# Tuning a nanobody against a DUF1904 protein

The target is a DUF1904 domain-containing protein from unclassified Gammaproteobacteria.

Target sequence: MSKFIATIQQGHNADDLREHLAKGLQNIAIESFGKEAANSEVKWKVIPKSFAWTAGKPSRTSALICVVPEDLEFETRAKFMAQINDYWVGQTGANPNELLIFTLNNGY

Starting nanobody, numbered sequentially and not by an antibody scheme: QVQLVESGGGLVQAGGSLRLSCAASRSIFSLYQIGWYRQAPGKQRELVADIFSDGDIFYADSVKGRFTIARDNAKNTAYLQMNSLKPEDTAVYYCNAWSPKADTRGLWGQGTQVTVSS

Every structure here is a computed model, and every binding outcome is a prediction drawn from those models, not a measurement.

## CDR3 and its CDR2 neighbors

The first trial is W98F in the binder's CDR3, where tryptophan rests against the target's I28 and Y87. In the models, W98F appears to improve binding greatly, and the variant becomes the reference, the best design so far and the base for further substitutions. Phenylalanine keeps both partners, while the binder's Q44 gains contact with target G93 and its R45 hydrogen-bonds to the backbone of target V89. The smaller ring may let the nanobody settle more closely.

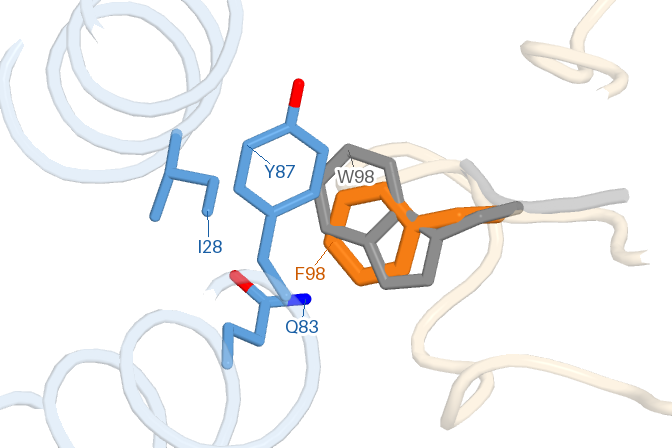
W98F beside target I28, Q83 and Y87, with the old side chain in gray, the new one in orange and target residues in blue. These views use one predicted model apiece and draw its polar contacts as dashes; the text follows the consensus of the predictions, so the two can differ.

The next trial combines F58R in CDR2 with K101Y and D103Q in CDR3. F58 lies against target L17 and H20, while K101 and D103 form salt bridges with target E31 and K79, respectively. Judged against the reference, this variant's predicted hold is far looser. It has no reliable pose to inspect. Losing the charge pairs or the aromatic contact could be responsible, but the trial cannot separate them.

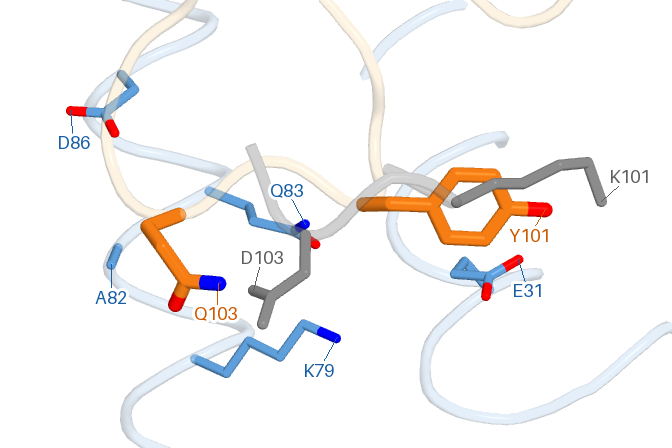
K101Y and D103Q overlaid on the reference pose, near target E31, K79, Q83 and D86.

P100G replaces a CDR3 proline that nestles against target I28 and E31 and hydrogen-bonds through its backbone to target Q83. Given P100G, the binder is expected to bind much worse. No dependable complex emerges. Glycine removes a nonpolar ring and frees the backbone, so the loop probably loses both contact surface and shape.

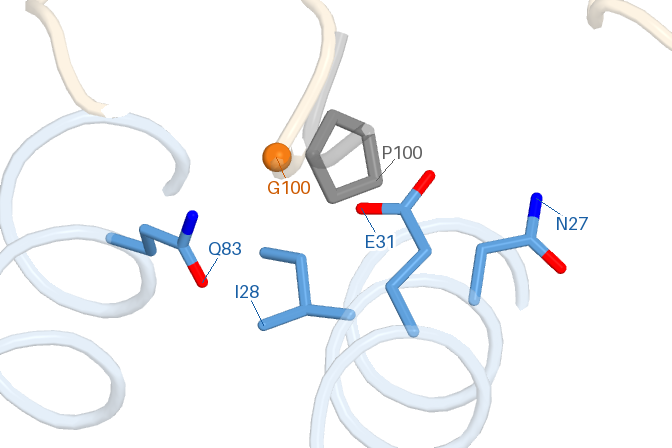
P100G with target N27, I28, E31 and Q83.

In CDR2, D50S shortens an aspartate that both presses against target H20 and hydrogen-bonds to it. The predicted effect on binding is favorable, and D50S joins W98F in the reference. Serine keeps the hydrogen bond without the close packing. The binder's Q33 gains a bond to target Q91 and its F58 reaches target E19 and K23, although its Q44 and R45 let go of target G93 and V89. A smaller, neutral partner for the histidine may allow a better seating overall.

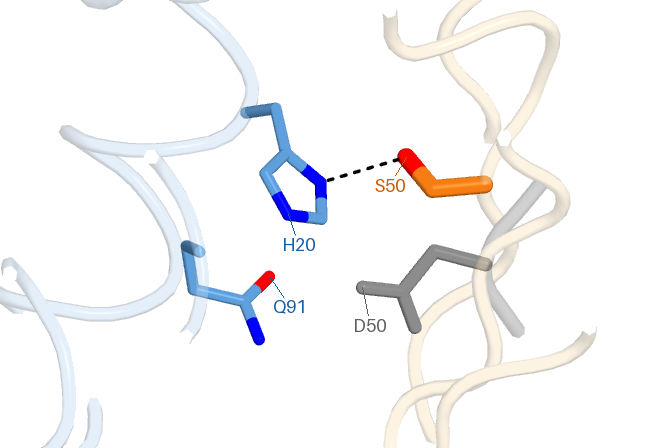
D50S with target H20 and Q91.

## The far end of CDR3

G106N adds a side chain where the binder's glycine has no steady contact with the target. It appears to have essentially no effect on predicted binding, so the reference stands. The asparagine only grazes target G90 and Q91. Elsewhere, binder R105 gains contact with target Q83, while P100 loses target N27 and K101 loses its salt bridge to target E31, changes that may offset one another.

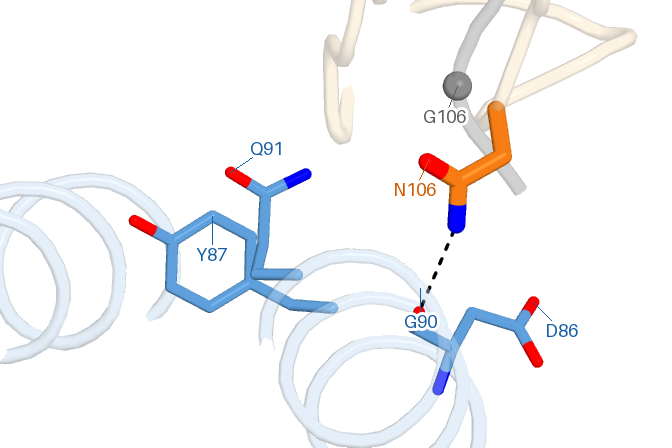
G106N with target D86, Y87, G90 and Q91.

Next door, R105G removes an arginine that leans on target D86. The variant's modeled hold is neither firmer nor looser than that of the reference, and it is not kept. Glycine scarcely reaches D86, which suggests that the arginine's contact is worth little here.

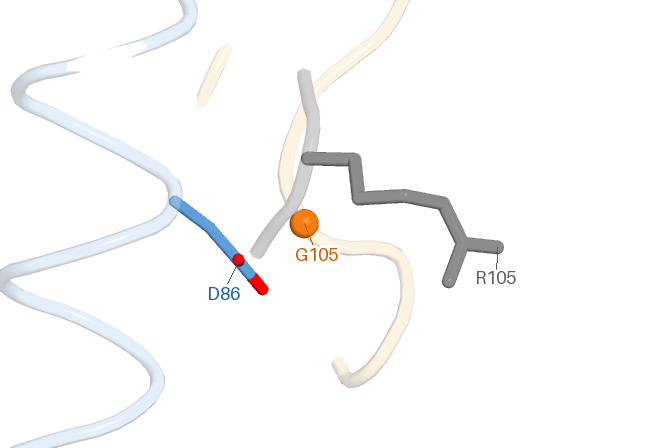
R105G with target D86.

Another trial joins F52I in CDR2 to P100L and T104P in CDR3. F52 covers target H20, K23 and G24, P100 meets target N27, I28, E31 and Q83, and T104 has no steady partner. With these substitutions, the binder is predicted to bind far worse. The models cannot place it with confidence. Moving a proline could reshape CDR3, and isoleucine lacks phenylalanine's flat face, but no single substitution can be blamed.

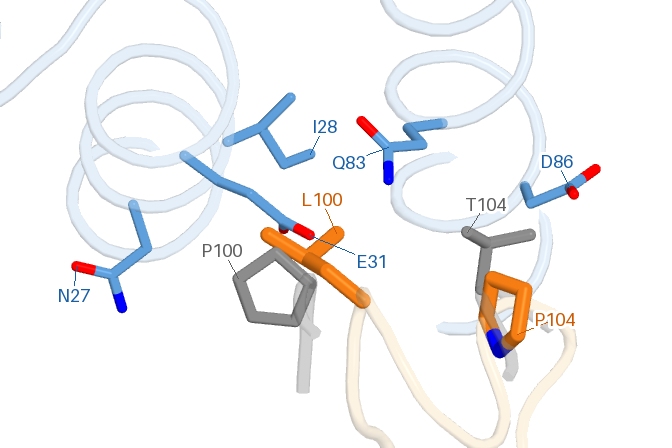
P100L and T104P with target N27, I28, E31, Q83 and D86.

## CDR2 around the target's K23

D56G removes a binder aspartate that lies along target K23 and forms a salt bridge with it. The computed effect on binding is strongly detrimental. The variant finds no convincing pose, and either the lost charge or glycine's flexibility could be the cause.

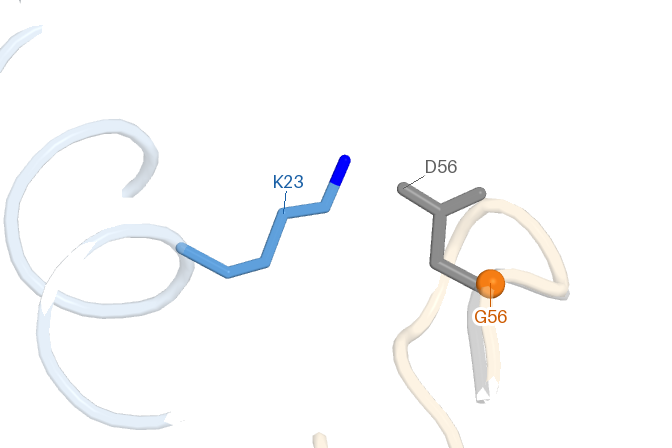
D56G overlaid on the reference pose, beside target K23.

D56S swaps the same partner of K23 for a small, neutral hydroxyl side chain. It appears to impair predicted binding severely. Again the placement is uncertain. Since serine does not loosen a backbone as glycine does, the likelier explanation for both results is the missing carboxylate opposite the lysine.

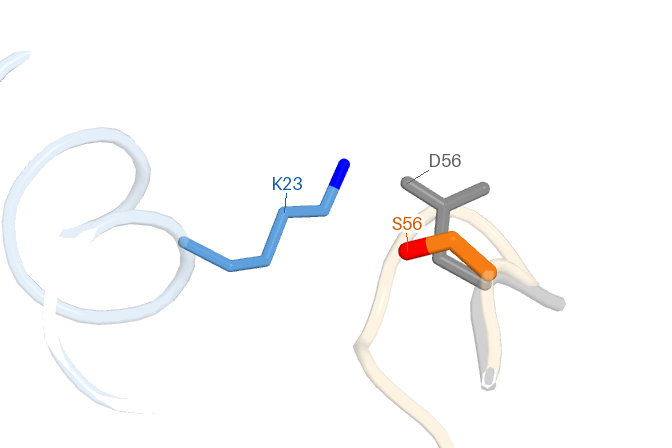
D56S overlaid on the reference pose, beside target K23.

F58N puts a small amide in place of the binder ring that now spans target E19, H20 and K23. Compared with the reference, the variant's predicted grip is much looser. There is no trustworthy pose, but asparagine probably cannot cover the histidine and the carbon chains of its neighbors as a broad ring does.

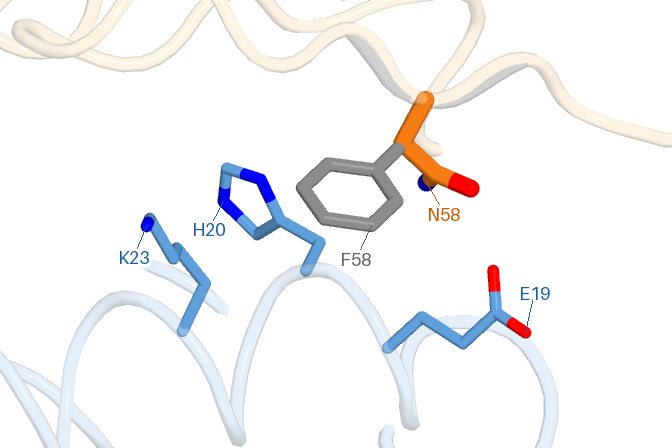
F58N overlaid on the reference pose, with target E19, H20 and K23.

F52W, D54Y and F58Y together put larger aromatic side chains into CDR2. In the reference, both phenylalanines touch target H20 and K23, and D54 forms its own salt bridge to K23. Given this trio, the binder is expected to bind far worse. Its position on the target is unresolved. Crowding and the lost charge are both plausible causes, so this does not show how a modest change like F58Y would fare alone.

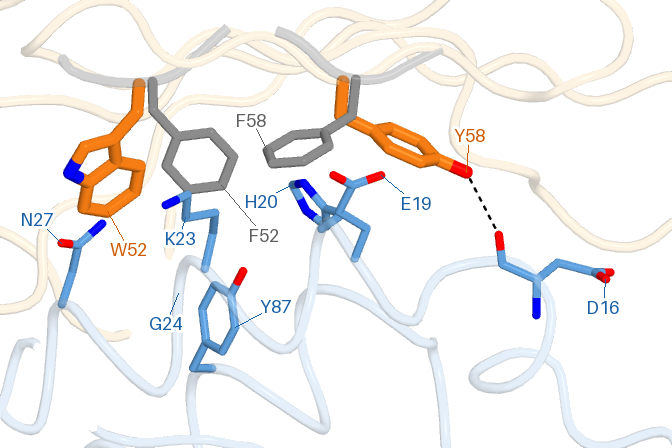
F52W and F58Y with target residues including E19, H20, K23 and G24.

## Polar contacts at the target's D86, E31, Q91 and H20

The reference still carries only W98F and D50S. R105H returns to the CDR3 arginine resting on target D86. Its predicted effect on binding is neutral, and the reference is unchanged. Histidine keeps the contact and adds a hydrogen bond to D86. With arginine, glycine and histidine all faring alike, this side chain seems to bear little load.

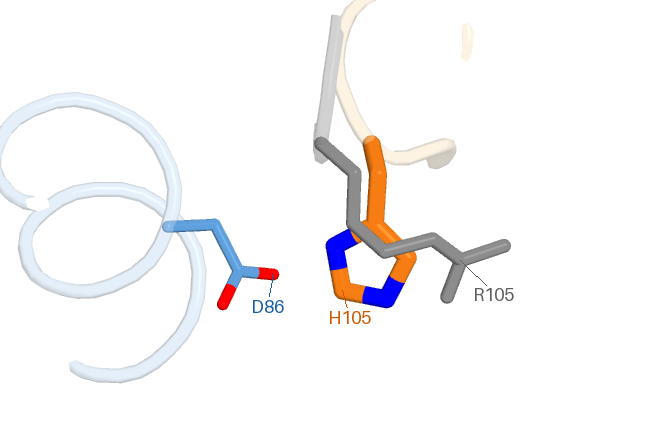
R105H with target D86.

K101R exchanges the CDR3 lysine paired with target E31 for another positive residue. It appears to leave modeled binding about the same, so lysine stays. Arginine preserves the salt bridge and lies more closely against E31, while binder P100 loses touch with target N27. Either cation seems to serve.

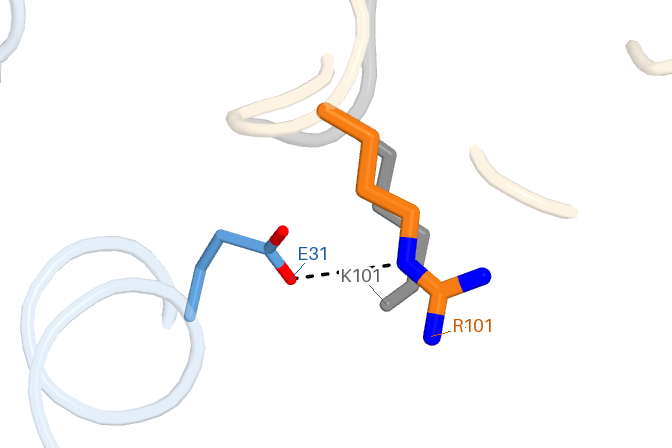
K101R with target E31.

At the base of CDR3, N96L replaces an asparagine that hydrogen-bonds to target Q91. Judged against the reference, the variant's predicted hold is looser. Leucine only brushes target G90 and Q91. It is similar in size but has no polar group on its side chain, which points to the lost hydrogen bond.

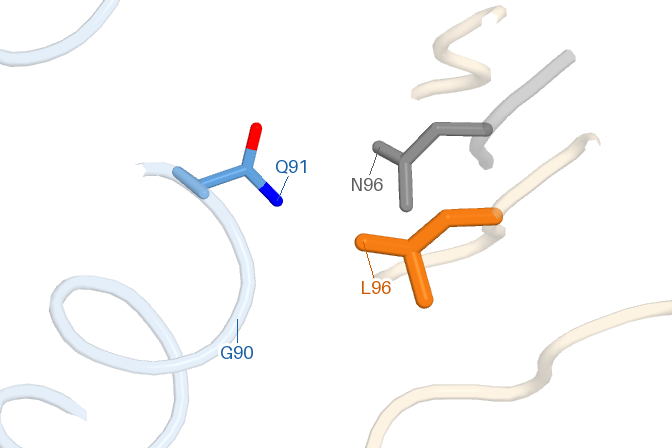
N96L with target G90 and Q91.

S50N revisits the CDR2 serine that hydrogen-bonds to target H20. With asparagine there, the binder is expected to bind much worse. The new side chain touches H20 without bonding to it. Binder Q33 loses its bond to target Q91, and F58 shifts from target E19 and K23 back toward L17. Size and bonding together could explain the order at this position: serine is small and bonds, aspartate is larger but still bonds, and asparagine is larger and does not.

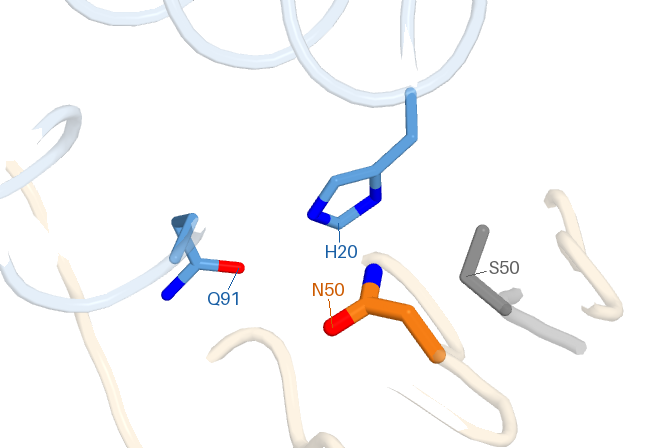
S50N with target H20 and Q91.

N96S tries a shorter polar residue in place of the binder asparagine bonded to target Q91. The computed effect is strongly detrimental. Serine makes no steady contact with the target, presumably because it falls short. Both replacements at 96 lose the bond to Q91, suggesting that the position needs reach as well as polarity.

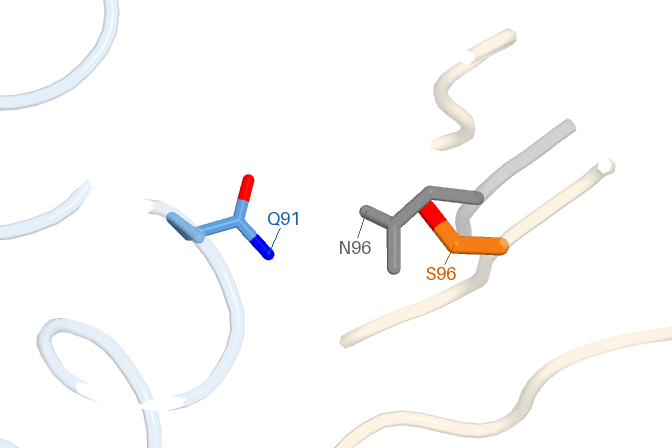
N96S with target Q91.

The next trial combines I57T in CDR2 with R105G and G106N in CDR3. Neither I57 nor G106 has a steady target contact, and R105 rests on target D86. The combination appears to improve predicted binding, and it becomes the reference. N106 now sits against target G90 and hydrogen-bonds to target Q91 and the backbone of D86. G105 hardly touches D86, and T57 has no steady partner.

R105G and G106N were each neutral alone. Glycine at 105 may give the loop the freedom to seat the asparagine, but I57T is never tested separately, so an indirect contribution from it remains possible.

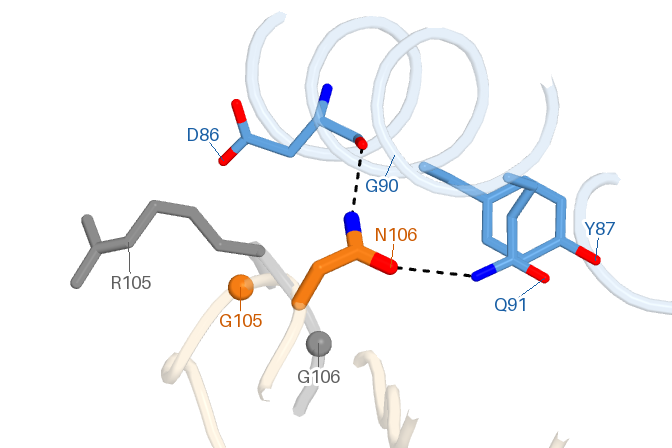
G106N and R105G with target D86, Y87, G90 and Q91.

## The whole interface

The best design overall carries D50S, I57T, W98F, R105G and G106N. It is predicted to bind far better than the starting nanobody, and its interface is modeled with confidence.

Final sequence: QVQLVESGGGLVQAGGSLRLSCAASRSIFSLYQIGWYRQAPGKQRELVASIFSDGDTFYADSVKGRFTIARDNAKNTAYLQMNSLKPEDTAVYYCNAFSPKADTGNLWGQGTQVTVSS

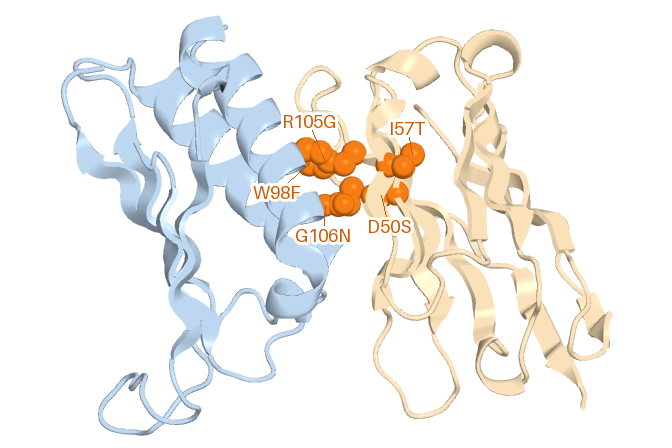
The final complex, with the target in pale blue, the binder in pale orange and side chains that differ from the start as orange spheres.

Around the target's helical H20 and K23, the predictions favor a CDR2 that combines flat rings with negative charge. That means phenylalanines at binder positions 52 and 58, a small hydrogen-bonding serine at 50, and aspartates at 54 and 56. Single substitutions support the choices at 50, 56 and 58, while 52 and 54 change only in groups.

At the target's I28, E31 and Y87, the models prefer phenylalanine over tryptophan at binder position 98, keep a rigid proline at 100, and accept either lysine or arginine at 101. Target Q91 is best served by hydrogen-bonding partners: the binder's Q33, Y37 and N96, joined by N106 when it comes with G105 and T57.

The predictions argue against removing the charge at binder position 56, the ring at 58 or the proline at 100, against asparagine at 50, and against a shorter or nonpolar residue at 96. Position 105 is much more forgiving, and substitutions there and at 106 that do nothing alone can be worth trying in combination.